How does a binder take hold of a surface made mostly of β-strands, where charged and nonpolar side chains lie side by side? Any polar group it covers loses water and needs a new partner, while nonpolar groups reward only a close fit. That is the problem facing a nanobody against the gamma-butyrobetaine hydroxylase-like N-terminal domain-containing protein from Planctomycetota. Nothing here has been assayed; every structure and every effect on binding is a model's prediction.

The target: MPTADPTDIFEASPSELGITWKDGHRSVYSLHHLRISCPCATCNDLRGKYGPLVINRDTIRLKGVEPTGRYALQLLWNDGHQTGIYAWEFLREICSCPECAKKGAAKS

The starting nanobody: QVKLEESGGGLVQAGGSLRLSCAASGSVSIIKVMGWFRQAPGKEREFVADIEISTGNTYYADSVKGRFTIYRDNYKNTVYLQMNSLKPEDTAVYYCNAVNRRTLLAYWGQGTQVTVSS

Predicted starting complex, target first:
Amino acid sequence: MPTADPTDIFEASPSELGITWKDGHRSVYSLHHLRISCPCATCNDLRGKYGPLVINRDTIRLKGVEPTGRYALQLLWNDGHQTGIYAWEFLREICSCPECAKKGAAKS
Amino acid sequence: QVKLEESGGGLVQAGGSLRLSCAASGSVSIIKVMGWFRQAPGKEREFVADIEISTGNTYYADSVKGRFTIYRDNYKNTVYLQMNSLKPEDTAVYYCNAVNRRTLLAYWGQGTQVTVSS
Repeated sequence: MPTADPTDIFEASPSELGITWKDGHRSVYSLHHLRISCPCATCNDLRGKYGPLVINRDTIRLKGVEPTGRYALQLLWNDGHQTGIYAWEFLREICSCPECAKKGAAKS
Repeated sequence: QVKLEESGGGLVQAGGSLRLSCAASGSVSIIKVMGWFRQAPGKEREFVADIEISTGNTYYADSVKGRFTIYRDNYKNTVYLQMNSLKPEDTAVYYCNAVNRRTLLAYWGQGTQVTVSS
């Protein structure tokens, strides 16, 4: 598995969050992608019952980020949602860059 | 790092007003946004209002819009929340919040209790 040890977190653009990793990899996530991927129990239940979350791509923004312990990041959303605790390993897993997309050979 | 100190909470009757203050110290040049969240018993922490330091632009939760006003003083490192027409549902611990301009890291104060009696 690619390393999940972050070395930096930054606002890549008004609509994108960036993370650099210890192995030199750089991930850039759209805020929409992060929001629809929220791993909290409520969002998981909704996806299980109703399919993909419906989030307005144009209006979703971060109000901030908060490290939670040493292994996760809490995201504070402008829609008031803040129950999502994104483990670094999870964030690395959902990286959608071309390199990470190729590693999805075991996508089942 | 950034340290935040709130003041101004207390007990007030419905319809009344309070003003909260939050003073920032330390590495204050890194602050993008200062503002307020609140947490009522048994509820999740929710956004109240914030102000972007460089532009002065303000943003409010729908539940407080028109009743609460956030503003900065001339000293730049203090923000205020003027809370008017207070309702019992505004009862909560109010937390000052600041956000790092590069990393979006959130900083929090210790919180100040606001209690609105009917």

Numbering runs sequentially along each chain, not by an antibody scheme. Every mutation is in the binder, and each candidate is compared with the parent sequence, the best design so far.

## Position 106

Ala106 sits in CDR3 and has no contacts we can assign, because the starting nanobody cannot be placed reliably on the target. So if I introduce Ala106→Met, does binding go down?

No, predicted binding rises sharply, and this becomes the parent sequence. Met106 lies against target Gly64 and Leu76, and its backbone hydrogen-bonds to that of target Val65. The longer nonpolar side chain probably anchors the loop beside the strand.

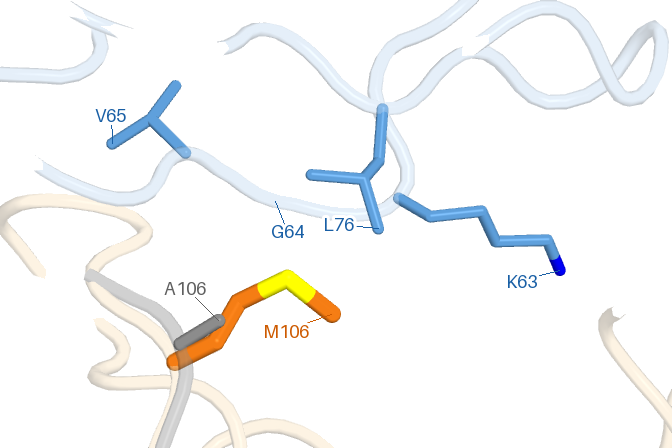
Ala106→Met, with the old side chain gray, the new one orange, and target Lys63, Gly64, Val65 and Leu76 blue. In every panel, a dashed line is a polar contact in that particular model; the text counts only contacts that most of the models share.

## Position 59

Tyr59, in CDR2, only grazes target Lys63. Give me a call on Tyr59→Ser: keep, cut, or indifferent?

Keep; predicted binding improves, and serine is carried forward. It grazes Lys63 just as tyrosine does, so the contacts do not explain the gain.

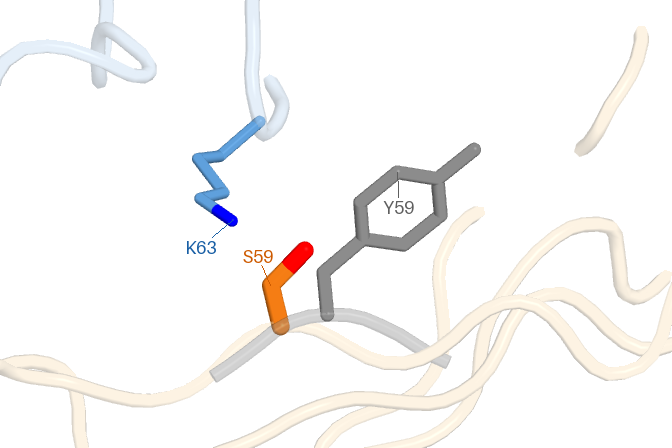
Tyr59→Ser beside target Lys63.

## Position 50

Asp50, also in CDR2, forms a salt bridge with target Lys63. Is Asp50→Ser worth it?

Probably not; binding is predicted to fall, so aspartate stays. Ser50 makes no lasting contact with the target, and the likely cost is the missing charge opposite the lysine.

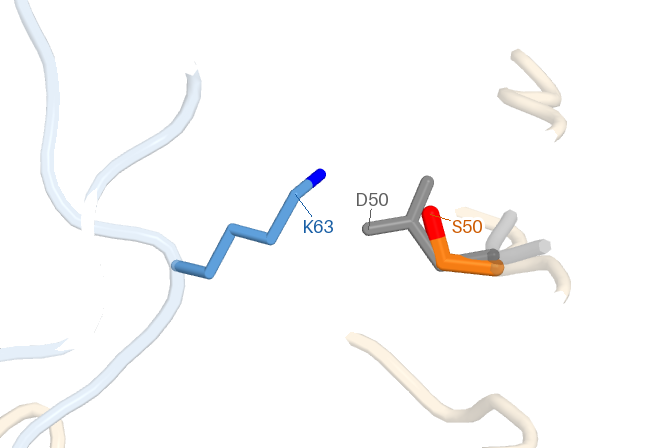
Asp50→Ser beside target Lys63.

## Positions 59 and 105

Ser59 brushes target Lys63, while CDR3's Leu105 rests on target Val65 and Pro67. If I introduce Ser59→Trp + Leu105→Met, does binding go down?

Yes, predicted binding drops steeply, and no reliable complex emerges. Tryptophan may be too bulky, or methionine may fit less well than branched leucine; this pair cannot tell us which.

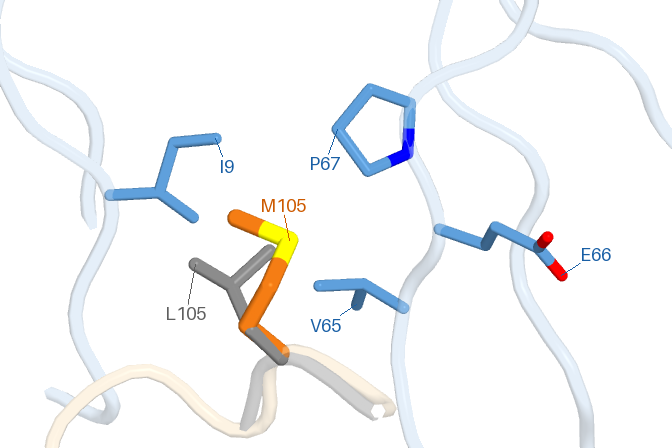
Leu105→Met with target Ile9, Val65, Glu66 and Pro67.

## Positions 33 and 100

Neither Val33 in CDR1 nor Asn100 in CDR3 touches the target consistently. What is your call on Val33→Thr + Asn100→Asp: keep, cut, or indifferent?

Keep; modelled binding improves, and both join the parent sequence. Neither new residue holds a target contact, but binder Ser59 now hydrogen-bonds to target Lys63. The effect may be indirect, through loop shape, and neither mutation can be credited alone.

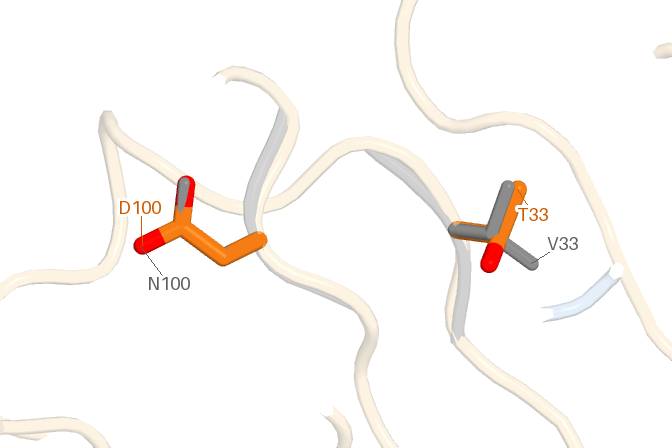
Val33→Thr + Asn100→Asp, with no target residue near enough to draw.

## Position 103

Thr103, in CDR3, skims target Ile9, Phe10 and Val65. Suppose we try Thr103→Leu: worth it?

Probably not; a large loss of binding is predicted. The nanobody no longer settles into a dependable position. Threonine's faint contacts hardly explain that, though a larger side chain might disturb how the loop lies.

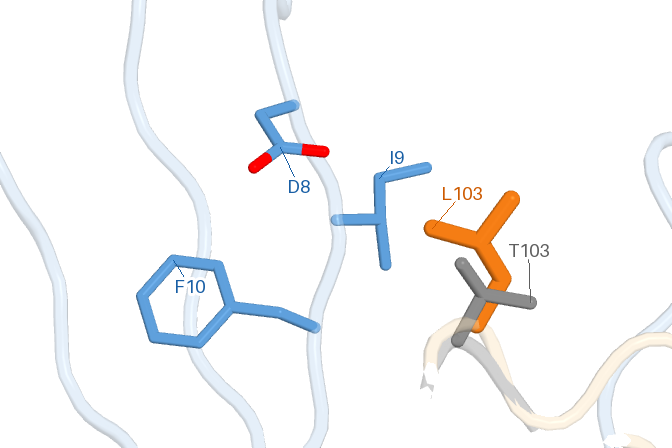
Thr103→Leu with target Asp8, Ile9 and Phe10.

## Positions 32 and 104

Lys32, in CDR1, forms a salt bridge with target Glu11. CDR3's Leu104 nestles against target Glu11, Leu62 and Val65, pairing backbones with Val65. Does binding go down with Lys32→Ser + Leu104→Gln?

Yes, it is predicted to drop a long way. Ser32 loses the salt bridge, and Gln104 keeps the backbone hydrogen bond but lets go of target Leu62. Either the lost charge or the more polar packing could be responsible.

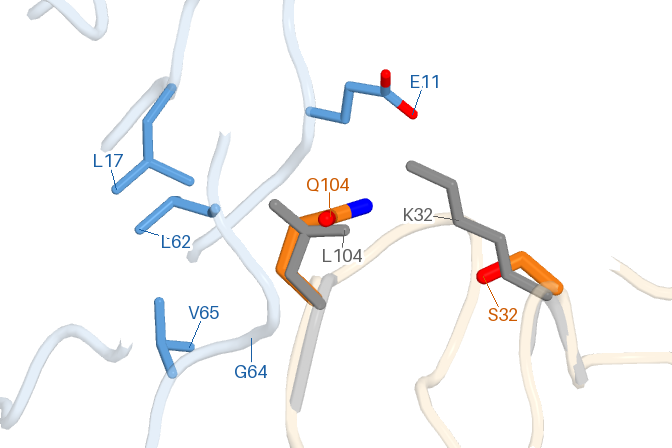
Lys32→Ser + Leu104→Gln with target Glu11, Leu17, Leu62 and Val65.

## Positions 103 and 106

Thr103 lightly touches target Ile9, Phe10 and Val65; Met106 covers target Gly64 and Leu76 and pairs backbones with Val65. Keep, cut, or indifferent on Thr103→Ser + Met106→Ala?

Cut; computed binding worsens. Ser103 still only skims the surface, Ala106 retains just the backbone bond, and binder Phe37 also leaves target Leu76. New contacts from binder Arg45, Asp50 and Val99, to target Gln82, Lys63 and Gly64 respectively, apparently do not compensate. Given the first candidate, losing methionine is the likelier cause.

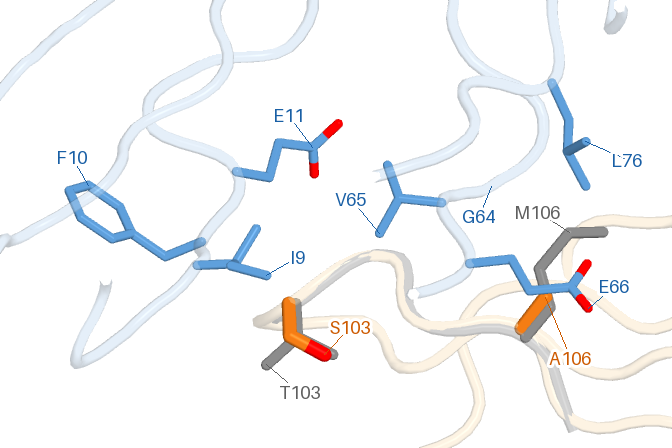
Thr103→Ser + Met106→Ala with target Ile9, Phe10, Gly64, Val65 and Leu76.

## Position 102

Arg102, in CDR3, makes a salt bridge with target Asp8 and a backbone hydrogen bond with target Glu11. Is Arg102→Leu worth making?

Probably not; binding is expected to fall sharply. Leu102 preserves the backbone bond but offers Asp8 no charge, which points to the salt bridge as the important loss.

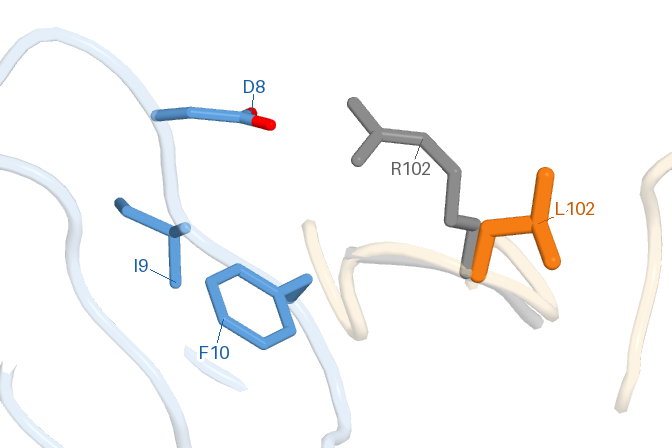
Arg102→Leu with target Asp8, Ile9 and Phe10.

## Positions 59 and 104

Ser59 hydrogen-bonds to target Lys63, and Leu104 sits against target Glu11, Leu62 and Val65. If I introduce Ser59→Glu + Leu104→Tyr, does binding go down?

Yes, in the model it drops. Yet Glu59 gains a salt bridge to Lys63, and Tyr104 adds packing with target Leu17 and Gly64 and a hydrogen bond to Glu11. Meanwhile binder Lys32 loses its salt bridge to Glu11, so the new contacts may come at the expense of a more valuable one.

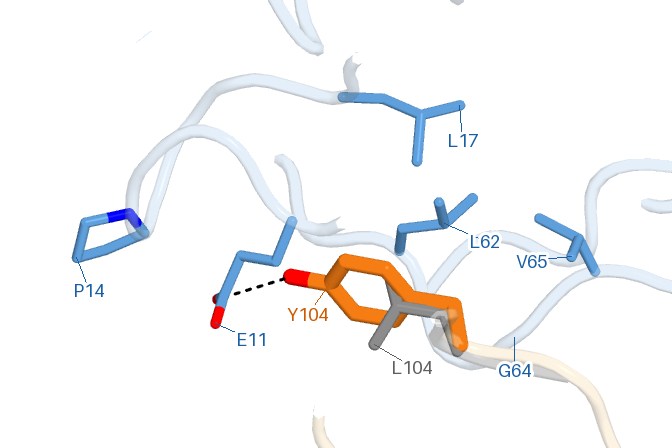
Leu104→Tyr with target Glu11, Leu17, Leu62, Gly64 and Val65.

## Positions 59 and 104 again

The parent sequence still has Ser59 on target Lys63 and Leu104 on target Glu11, Leu62 and Val65. Your call on Ser59→Asn + Leu104→Ile: keep, cut, or indifferent?

Cut; predicted binding worsens. Ile104 keeps leucine's contacts and also reaches target Leu17, but Asn59 disengages from Lys63. The lost hydrogen bond or isoleucine's different branching could account for it.

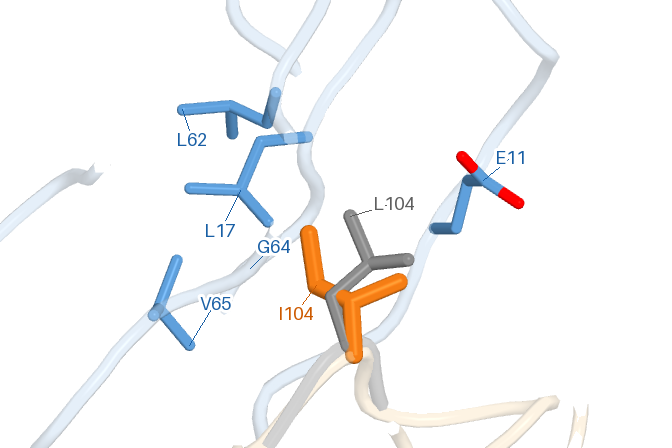
Leu104→Ile with target Glu11, Leu17, Leu62 and Val65.

## Positions 28 and 102

Val28, in CDR1, has no stable target contact, while Arg102 pairs with target Asp8 and the backbone of target Glu11. Would Val28→Thr + Arg102→Asn be worth it?

Probably not; the predicted fall in binding is large. Thr28 stays uninvolved, and Asn102 keeps only the backbone bond. As with leucine here, the missing positive charge is the likely cause, though the mutations are not separated.

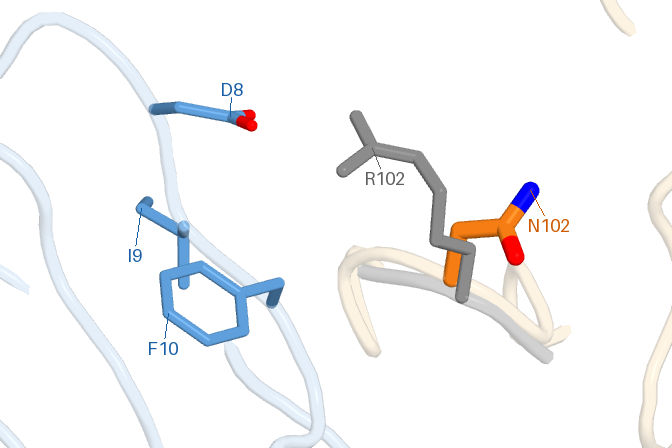
Arg102→Asn with target Asp8, Ile9 and Phe10.

## Position 104

Leu104 presses against target Glu11, Leu62 and Val65. If I introduce Leu104→Thr by itself, does binding go down?

Yes, computed binding drops heavily. Thr104 keeps the backbone bond to Val65 and loses all the packing. A short, polar side chain apparently cannot cover this patch, and backbone pairing does not make up for it.

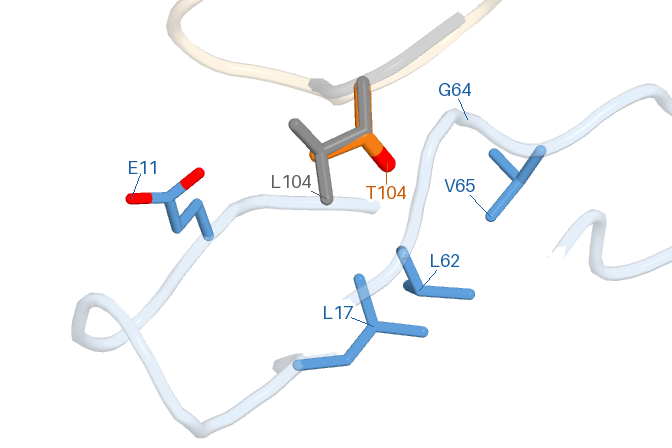
Leu104→Thr with target Glu11, Leu17, Leu62 and Val65.

## Positions 50 and 104

Asp50 pairs its charge with target Lys63, and Leu104 meets target Glu11, Leu62 and Val65. Give me a call on Asp50→Tyr + Leu104→Ile: keep, cut, or indifferent?

Cut; binding is predicted to weaken. Ile104 again adds target Leu17, but Tyr50 holds no contact, and binder Ser59 loses its hydrogen bond to Lys63. Leaving that lysine without these polar partners is a plausible cause, although isoleucine may contribute.

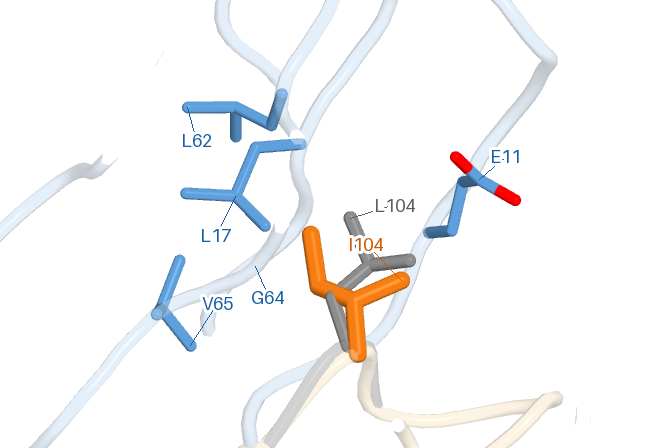
Leu104→Ile among target Glu11, Leu17, Leu62, Gly64 and Val65.

## Position 105

Leu105 lies over target Val65 and Pro67. What about Leu105→Thr: worth it?

Probably not; modelled binding falls steeply. Thr105 only brushes Val65 and misses Pro67. These nonpolar side chains seem to need a well-fitting hydrophobic partner to shield them from water.

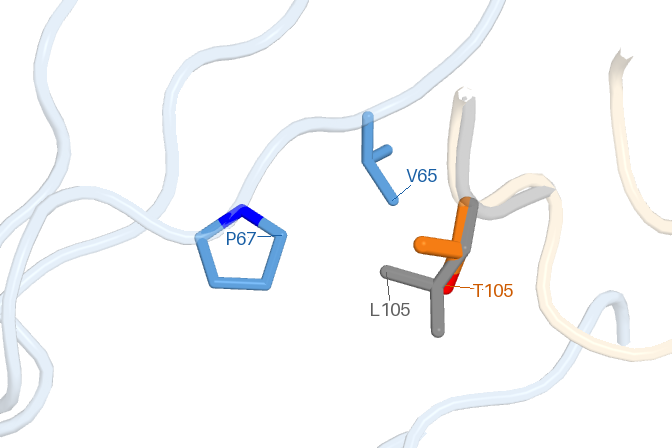
Leu105→Thr with target Val65 and Pro67.

## Position 50 again

Asp50 still forms its salt bridge to target Lys63, now alongside the hydrogen bond from binder Ser59. In this parent sequence, does Asp50→Ser bring binding down?

Yes, predicted binding drops here too. Ser50 fails to engage the target, and Ser59's hydrogen bond disappears, as it does with Tyr50. The aspartate may hold the lysine where Ser59 can reach it.

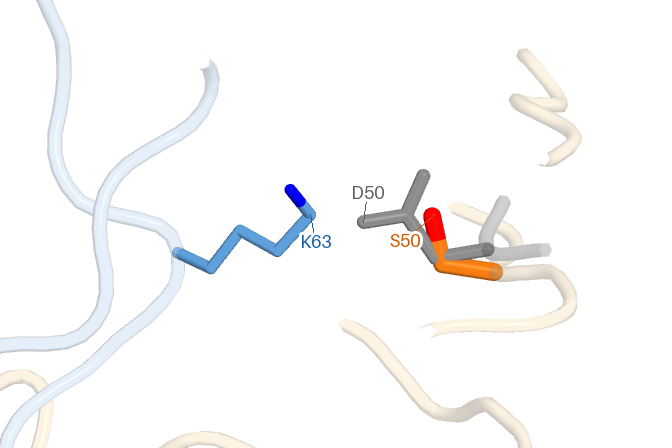
Asp50→Ser with target Lys63.

## Position 102 again

Arg102 meets target Asp8 through its charge and target Glu11 through its backbone. Keep, cut, or indifferent on Arg102→Ala?

Cut; predicted binding is much worse. Ala102 retains only the backbone bond. Leucine, asparagine and alanine differ in size and polarity, yet each accompanies a large loss, suggesting that the salt bridge is what counts.

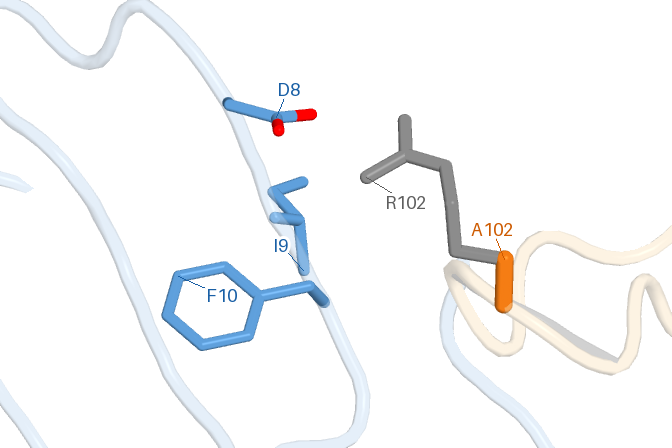
Arg102→Ala with target Asp8, Ile9 and Phe10.

## What does this target want?

The best design carries Val33→Thr + Tyr59→Ser + Asn100→Asp + Ala106→Met. It has a confidently modelled interface and is predicted to bind far better than the start.

Its sequence: QVKLEESGGGLVQAGGSLRLSCAASGSVSIIKTMGWFRQAPGKEREFVADIEISTGNTSYADSVKGRFTIYRDNYKNTVYLQMNSLKPEDTAVYYCNAVDRRTLLMYWGQGTQVTVSS

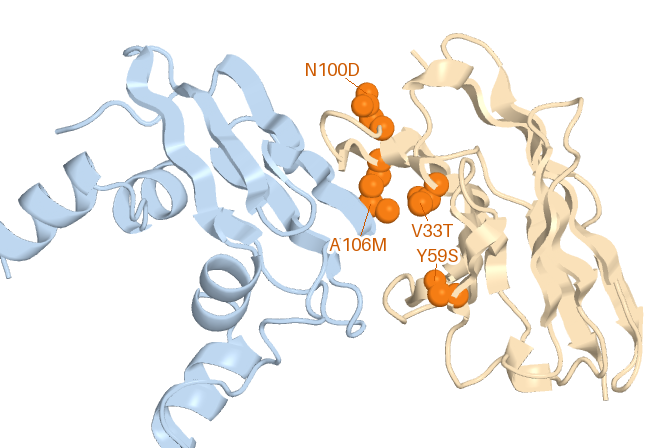
The whole final complex, with the target pale blue, the binder pale orange, and side chains that differ from the start as orange spheres.

The predictions favor a CDR3 that pairs its backbone with target Glu11 and Val65 and supports that pairing with sizeable nonpolar side chains: binder Leu104 against target Leu62 and Val65, Leu105 against target Val65 and Pro67, and Met106 against target Gly64 and Leu76.

Around that core, they favor complementary charges: binder Arg102 for target Asp8, and binder Asp50 for target Lys63, with a small serine at 59 nearby. Binder Lys32 pairs with target Glu11, though its value is never isolated. The framework adds contacts that no candidate mutates: Phe37 and Phe47 lie against target Leu76 and Lys63, while Arg45 and Trp108 hydrogen-bond to target Gln82 and Glu66, respectively.

What should we avoid? The predictions disfavor neutral residues at binder positions 50 and 102, short side chains at 104 through 106, and leucine at 103. They also caution against chasing extra contacts: candidates that add some while giving up an established salt bridge or hydrogen bond are predicted to bind less well.